# Reshaping a nanobody against a KaiB domain protein

The target is a bacterial KaiB domain-containing protein. The site spans one face of a helix, a neighboring strand and nearby loops, mixing hydrophobic side chains with polar and charged ones.

Target sequence: MATYALKLYVTGQTPRSERAIANLQMLCENQLQGQYQLIIVDVLEFPGLAEEEKIIATPTLIKELPPPLRRIIGDLSDSTEVLSGLDIHRFGPSVPGNLADRPQGDA

The starting binder is a 117-residue nanobody: QLQLVESGGGLVQAGGSLRLSCTASGSINIMGWFRQGPGKEREFVAVIIWNDGNTYYVDSVKGRFTISRDNAKNTLYLQMNSLKSEDTAVYYCAATRYVRGSYPTYWGKGTRVTVSS

In silico complex, binder last:
Amino acid sequence: MATYALKLYVTGQTPRSERAIANLQMLCENQLQGQYQLIIVDVLEFPGLAEEEKIIATPTLIKELPPPLRRIIGDLSDSTEVLSGLDIHRFGPSVPGNLADRPQGDA
Amino acid sequence: QLQLVESGGGLVQAGGSLRLSCTASGSINIMGWFRQGPGKEREFVAVIIWNDGNTYYVDSVKGRFTISRDNAKNTLYLQMNSLKSEDTAVYYCAATRYVRGSYPTYWGKGTRVTVSS
């Protein structure tokens, strides 16, 4: 099973940054069930990384793995919008079931 | 390295109460409780944003559980009332803190709560 590789860019230690982080933690634990790696980057401390990734607004959440690469901007409060925007197909309720779809790991 | 020490778990009858505690060894930005029941995936329970006190709960515990903090003791609490058998789980404290441009999350070892019918 593929592990989701997620990166969240925020600007400074602000209420906006903290809300986005809390929303993401809730989403990841409820929807990705421990099958994720999350890195959070403050663009003020790592402006070169933000420039390299073309970060134009924060918060910006990027799914690097599995393909396809996707990004969304916002406070991440709507988990359905976040999962849809990142092209994340939740593996069924911890049971692989009779689904025809496979985890989206191929480009 | 942030250290988290949980306590307060135990055996309790349905309808009873328990209070969980988690003490952190340093500064915190976000802190919360997660739980994993037998044969289940880990799930979010409650979180508090440390500086402004805003709280968020999973729907199944609203009205029964209260998350709170004591800034002087650097301690997070979870008051669990009207406990049900489905609340049986290992409860994990988690904290996120800002460290040099990143927000690593630290996890406690967990404290077991068993609710008997």

Residues are numbered sequentially along each chain, with no antibody numbering scheme. Nothing here was measured: the structures and every effect on binding are a model's predictions. Each round makes substitutions in the best design so far and is compared with it.

Round 1. The binder receives Ile49Val, Tyr98Phe and Ser102Arg. Ile49 rests against target Glu18 and Arg19, Tyr98 touches target Gln13 and hydrogen-bonds to Asp42, and Ser102 hydrogen-bonds to the target's Ile40 backbone. Predicted binding is far weaker, with no reliable placement of the nanobody. Losing the tyrosine hydroxyl may matter, though the bulky arginine or shorter valine could also contribute.

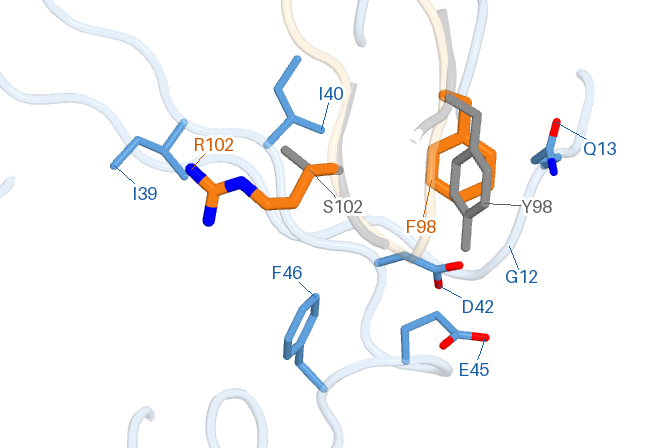
Tyr98Phe and Ser102Arg are overlaid on the earlier pose near target Gln13, Ile40 and Asp42, with old side chains gray, new ones orange and target residues blue. Each close-up shows one of several predicted models, with close polar atoms joined by dashes; the text counts only contacts that most of the models share.

Round 2. Ile49Thr and Tyr56His change two residues facing the target helix, the first at Glu18 and Arg19, the second at Met26. The design ranks worse. Both replacements keep those partners, and contacts even appear elsewhere, including a hydrogen bond from binder Asn51 to target Glu18. The contacts do not explain the decline.

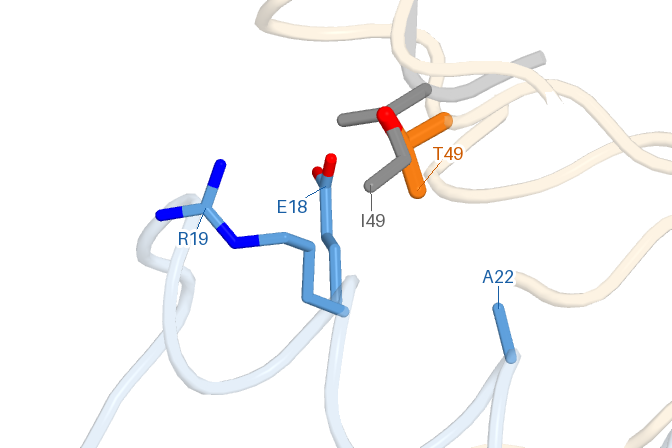
Ile49Thr is shown beside target Glu18, Arg19 and Ala22.

Round 3. Thr96Val and Tyr98Arg replace side chains that hydrogen-bond to target Gln25 and Asp42, respectively. The modelled interface deteriorates sharply, leaving no dependable pose. Arginine might seem a natural partner for aspartate, but opposite charges may be no substitute for the fit of an aromatic ring.

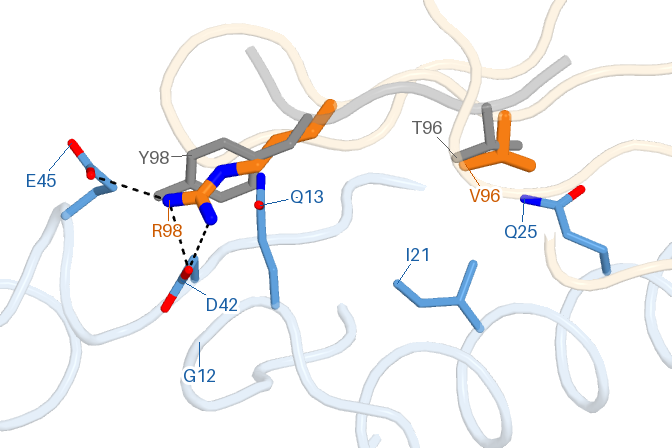
Thr96Val and Tyr98Arg appear with target Gln13, Gln25 and Asp42.

Round 4. Thr96Val is now paired with Tyr98Glu, changing the same partners of target Gln25 and Asp42. This design ranks far worse and cannot be placed with confidence. Neither charge at binder position 98 fares well, which suggests the tyrosine is missed, although both variants also carry the valine.

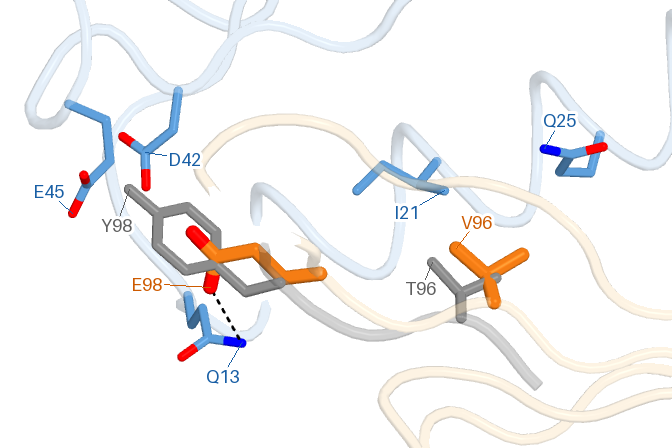
Thr96Val and Tyr98Glu are drawn with target Gln13, Gln25 and Asp42.

Round 5. Ile28Val alters a residue with no consistent target contact, while Ser102Leu replaces the serine bonded to the target's Ile40 backbone. Predicted binding is stronger, and both substitutions carry forward. Val28 still has no regular partner, but Leu102 lies against target Val41 and Phe46. Covering this hydrophobic patch plausibly outweighs the lost hydrogen bond, though an indirect effect of Val28 cannot be excluded.

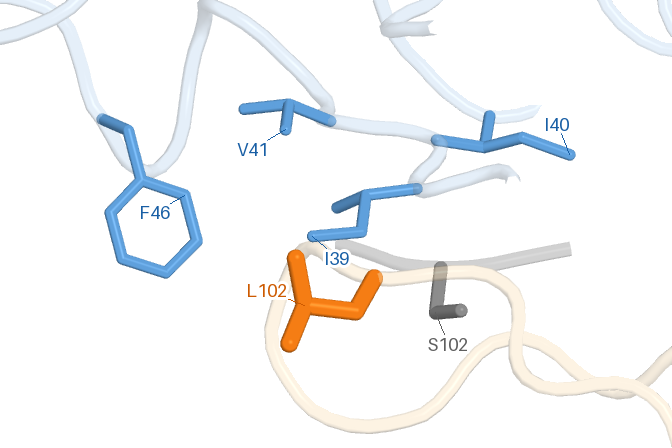
Ser102Leu is shown with target Ile40, Val41 and Phe46.

Round 6. Next come Tyr98Arg and Gly101His. The tyrosine contacts target Gln13 and Asp42, and the glycine makes a backbone-to-backbone hydrogen bond with that same aspartate. The pair is computed to be highly unfavorable, and no trustworthy pose emerges. Besides the loss of the tyrosine, adding a side chain at 101 may obstruct the close approach of the two backbones.

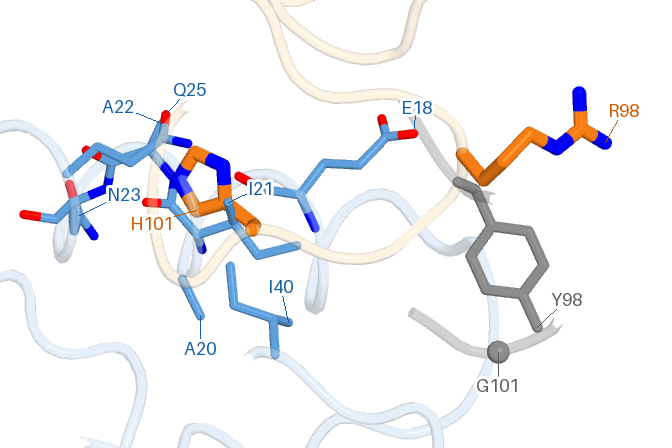
Tyr98Arg and Gly101His are overlaid on the earlier pose, with target Glu18, Ile21, Gln25 and Ile40.

Round 7. Tyr56Phe and Tyr98Asn exchange two binder tyrosines, one against target Met26 and the other against Gln13 and Asp42. Predicted affinity falls steeply, and the binding geometry becomes uncertain. Phenylalanine preserves a ring whereas asparagine is small and polar, so position 98 is the likelier cause.

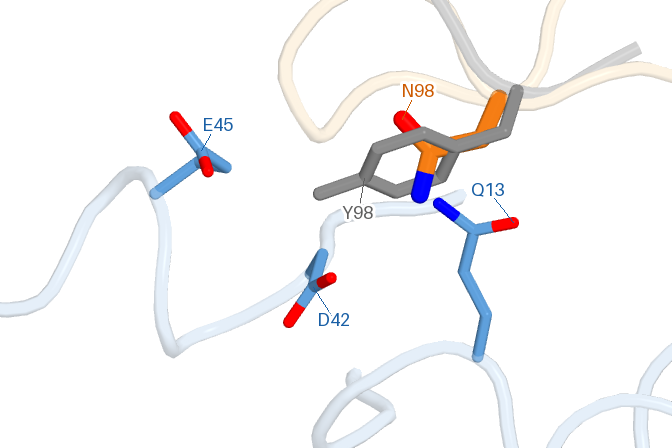
Tyr98Asn appears near target Gln13, Asp42 and Glu45.

Round 8. Thr96Ile, Pro104Ile and Thr105Gln arrive together. Both threonines hydrogen-bond to target Gln25, while the proline makes no lasting contact. The modelled interface improves, and all three are kept. Ile96 nestles against target Ile21 and Gln25, Gln105 grazes Gln25, Tyr36 and Leu38, and Ile104 has no steady partner. Binder Phe34 also reaches Gln25, and binder Tyr103 gains packing and a hydrogen bond with target Glu18. Extra hydrophobic contact on the helix is a reasonable explanation, but the credit belongs to the set.

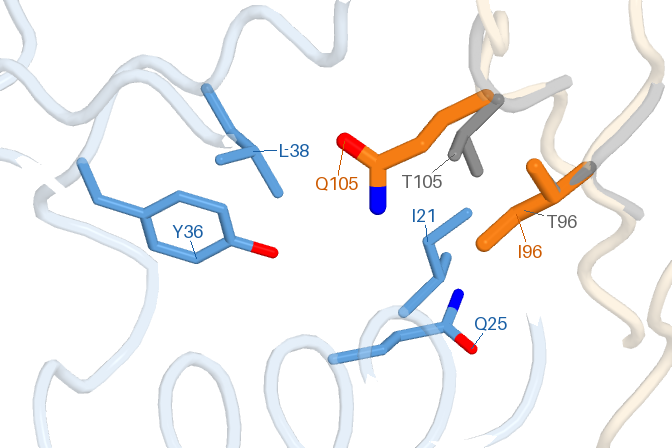
Thr96Ile and Thr105Gln are drawn with target Ile21, Gln25, Tyr36 and Leu38.

Round 9. Leu102Ser and Gln105Thr restore two starting residues, replacing the leucine on target Val41 and Phe46 and the glutamine that skims Gln25, Tyr36 and Leu38. The change is expected to reduce affinity. Thr105 regains its hydrogen bond to Gln25, but Ser102 only brushes target Ile40 and Phe46, and binder Ile49 loses target Arg19. The recovered bond apparently cannot make up for the lost packing.

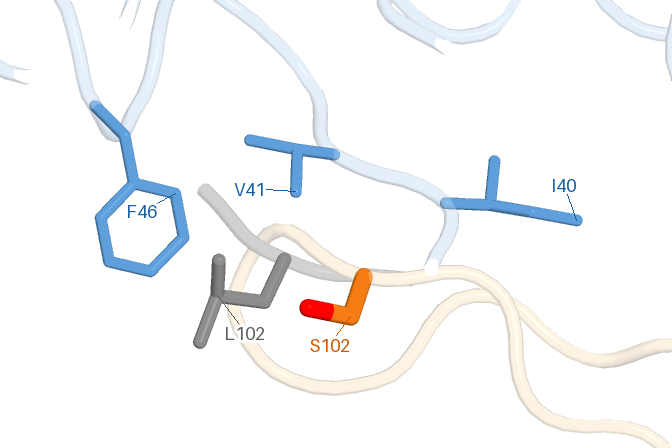
Leu102Ser is shown beside target Ile40, Val41 and Phe46.

Round 10. Asn29Tyr replaces a residue that hydrogen-bonds to target Gln13 and Glu18, and Gly101Lys replaces the backbone partner of target Asp42. The result ranks far worse, with no convincing docked arrangement. Both substitutions add bulk where small residues make hydrogen bonds, so crowding at either spot could be responsible.

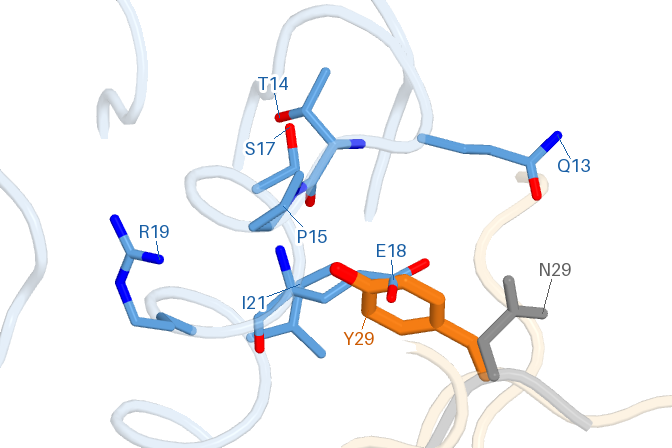
Asn29Tyr is overlaid on the earlier pose near target Gln13, Thr14 and Glu18.

Round 11. The substitutions are Val47Asn and Ile49Met. The valine sits against target Met26, and the isoleucine against Glu18, Arg19 and Ala22. The pair is computed to be favorable and joins the best design so far. Asn47 only lightly touches target Ala22 and Met26, as Met49 does Glu18 and Ala22. Binder Gln105 gains a hydrogen bond to target Gln25, while binder Tyr103 loses its Glu18 contacts. These mixed changes do not clearly account for the gain.

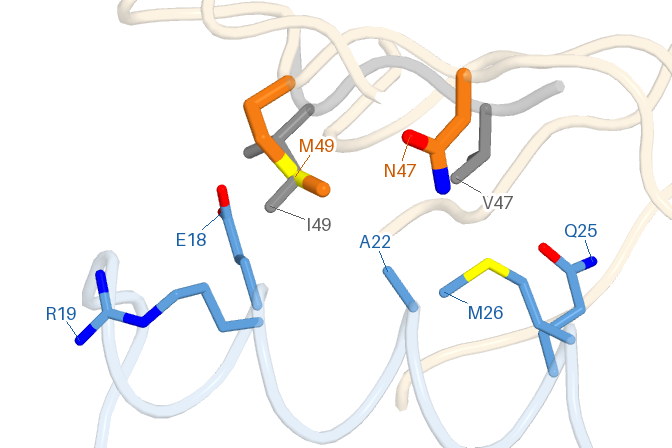
Val47Asn and Ile49Met appear with target Glu18, Arg19, Ala22 and Met26.

Round 12. Tyr98Ser and Tyr103Trp shrink one aromatic residue and enlarge another. Tyr98 contacts target Gln13 and Asp42, while Tyr103 lies on target Val10, Ile21 and Ile40 and pairs with the Ile40 backbone. Predicted binding is weaker. Trp103 retains its predecessor's contacts and adds Gln13 and Glu18, but Ser98 touches only Gln13, and binder Leu102 loses target Val41. The larger ring seems not to compensate for losses along the target strand.

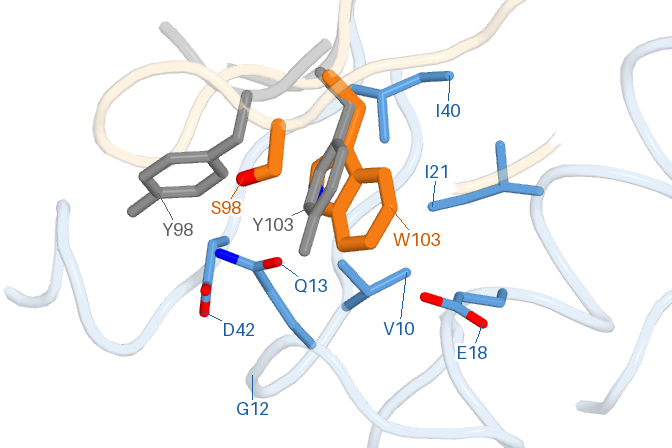
Tyr98Ser and Tyr103Trp are drawn with target Val10, Gln13, Ile21, Ile40 and Asp42.

Round 13. Met49Lys changes a light contact with target Glu18 and Ala22, and Ile96Tyr changes the residue packed against target Ile21 and Gln25. The modelled interface deteriorates badly, and the nanobody has no settled position. Tyrosine may be too large for the space that isoleucine fills, although the new charge at 49 could also interfere.

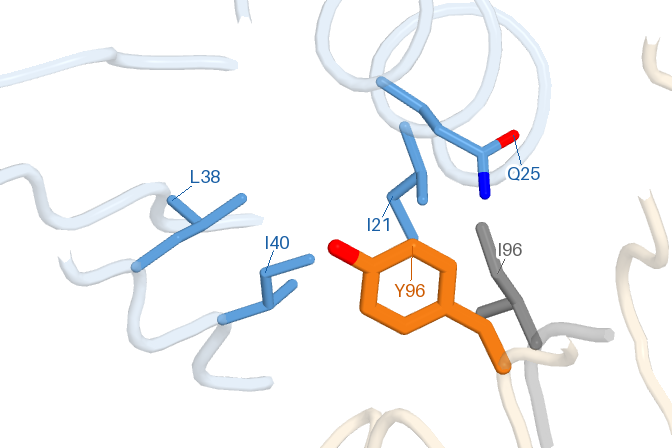
Ile96Tyr is shown among target Ile21, Gln25, Leu38 and Ile40.

Round 14. Tyr103His and Gln105Phe replace the ring on target Val10, Ile21 and Ile40 and the amide bonded to target Gln25. Together they are expected to reduce affinity greatly, and the pose is unreliable. Histidine offers less hydrophobic surface, and the phenylalanine side chain cannot supply the hydrogen bond, so either could contribute.

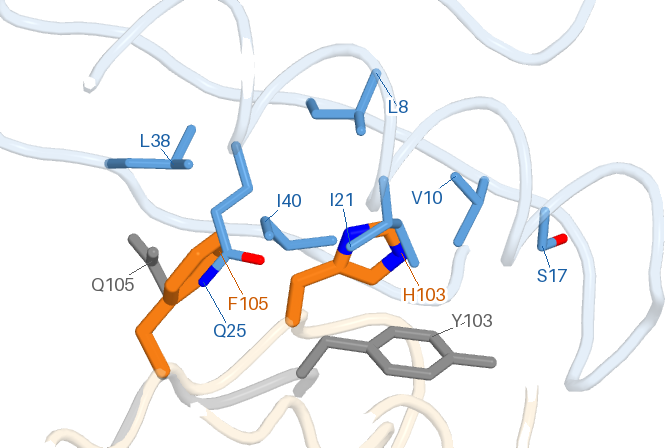
Tyr103His and Gln105Phe are overlaid on the earlier pose near target Val10, Ile21, Gln25 and Ile40.

Round 15. Ile30Tyr alters the residue against target Glu18, Ile21 and Ala22, while Leu102Ala trims the one on target Val41 and Phe46. The design ranks far worse. The nanobody shifts: Tyr30 touches Ala22 and hydrogen-bonds to target Gln25, Ala102 scarcely reaches target Ile40, and binder Tyr103 bonds to the target's Gly12 backbone. New hydrogen bonds again appear to be a poor trade for hydrophobic fit.

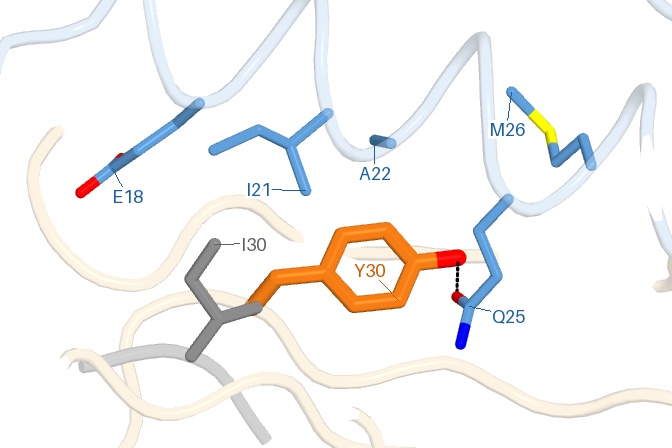
Ile30Tyr appears beside target Glu18, Ile21, Ala22 and Gln25.

Round 16. Ile96Leu, Gly101Leu and Tyr103Asn all fall in one binder loop. On the target, Ile96 meets Ile21 and Gln25, Gly101 pairs with Asp42, and Tyr103 covers Val10, Ile21 and Ile40. Predicted binding is much weaker, with no credible pose. Crowding at 101 and removal of the ring at 103 are likelier causes than the conservative change at 96, but the effects cannot be separated.

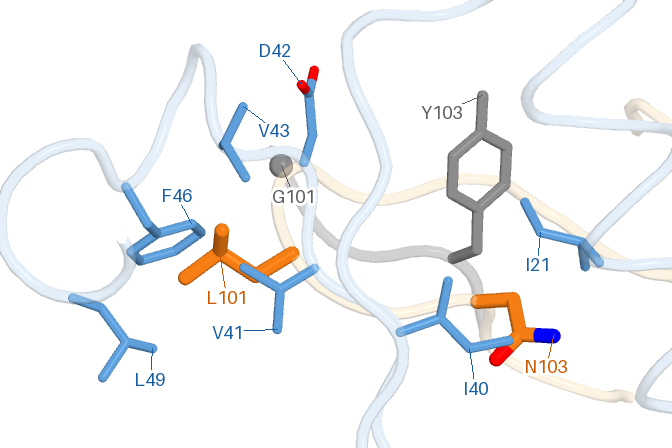
Gly101Leu and Tyr103Asn are overlaid on the earlier pose near target Ile21, Ile40, Asp42 and Phe46.

The overall best design comes from round 11 and carries Ile28Val, Val47Asn, Ile49Met, Thr96Ile, Ser102Leu, Pro104Ile and Thr105Gln. It ranks far better than the start, and its interface is predicted with confidence.

Final sequence: QLQLVESGGGLVQAGGSLRLSCTASGSVNIMGWFRQGPGKEREFVANIMWNDGNTYYVDSVKGRFTISRDNAKNTLYLQMNSLKSEDTAVYYCAAIRYVRGLYIQYWGKGTRVTVSS

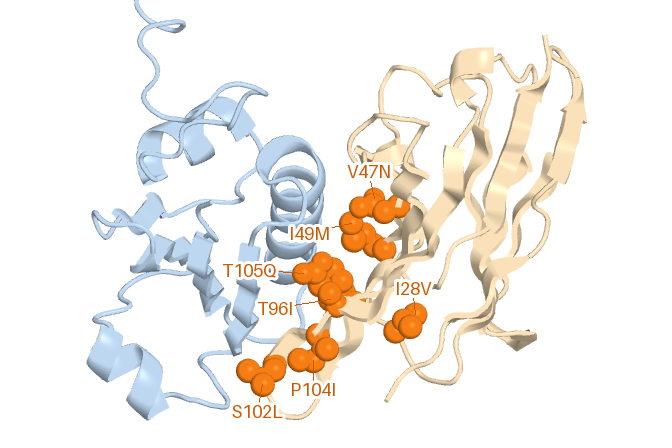
The final complex shows the target in pale blue and the binder in pale orange, with side chains that differ from the start as orange spheres.

The predictions favor a binder that follows the target strand closely and covers the hydrophobic surface beside it. Binder Gly101 and Tyr103 make backbone hydrogen bonds to target Asp42 and Ile40. The favored side chains are a large aromatic at 103 over target Val10, Ile21 and Ile40, leucine at 102 on target Val41 and Phe46, and tyrosine at 98, which supplies both packing and a hydrogen bond to Asp42.

Along the helix, the models favor isoleucines at binder positions 30 and 96 around target Ile21. Polar residues flank them, with Asn29 bonding to target Gln13 and Glu18, and Gln105 to target Gln25. Binder Phe34, Glu41, Arg42, Phe44 and Trp107 cover the target from Gln25 to Gln33, including a salt bridge from Arg42 to target Glu29, but their substitution is untested.

The predictions argue against replacing Tyr98, adding a bulky side chain at 101, shrinking 102 or 103, and putting tyrosine at 30 or 96. Since every round combines substitutions, these preferences are inferences. The recurring pattern is that extra contacts do not guarantee stronger predicted binding, especially when they come at the expense of well-fitted hydrophobic packing.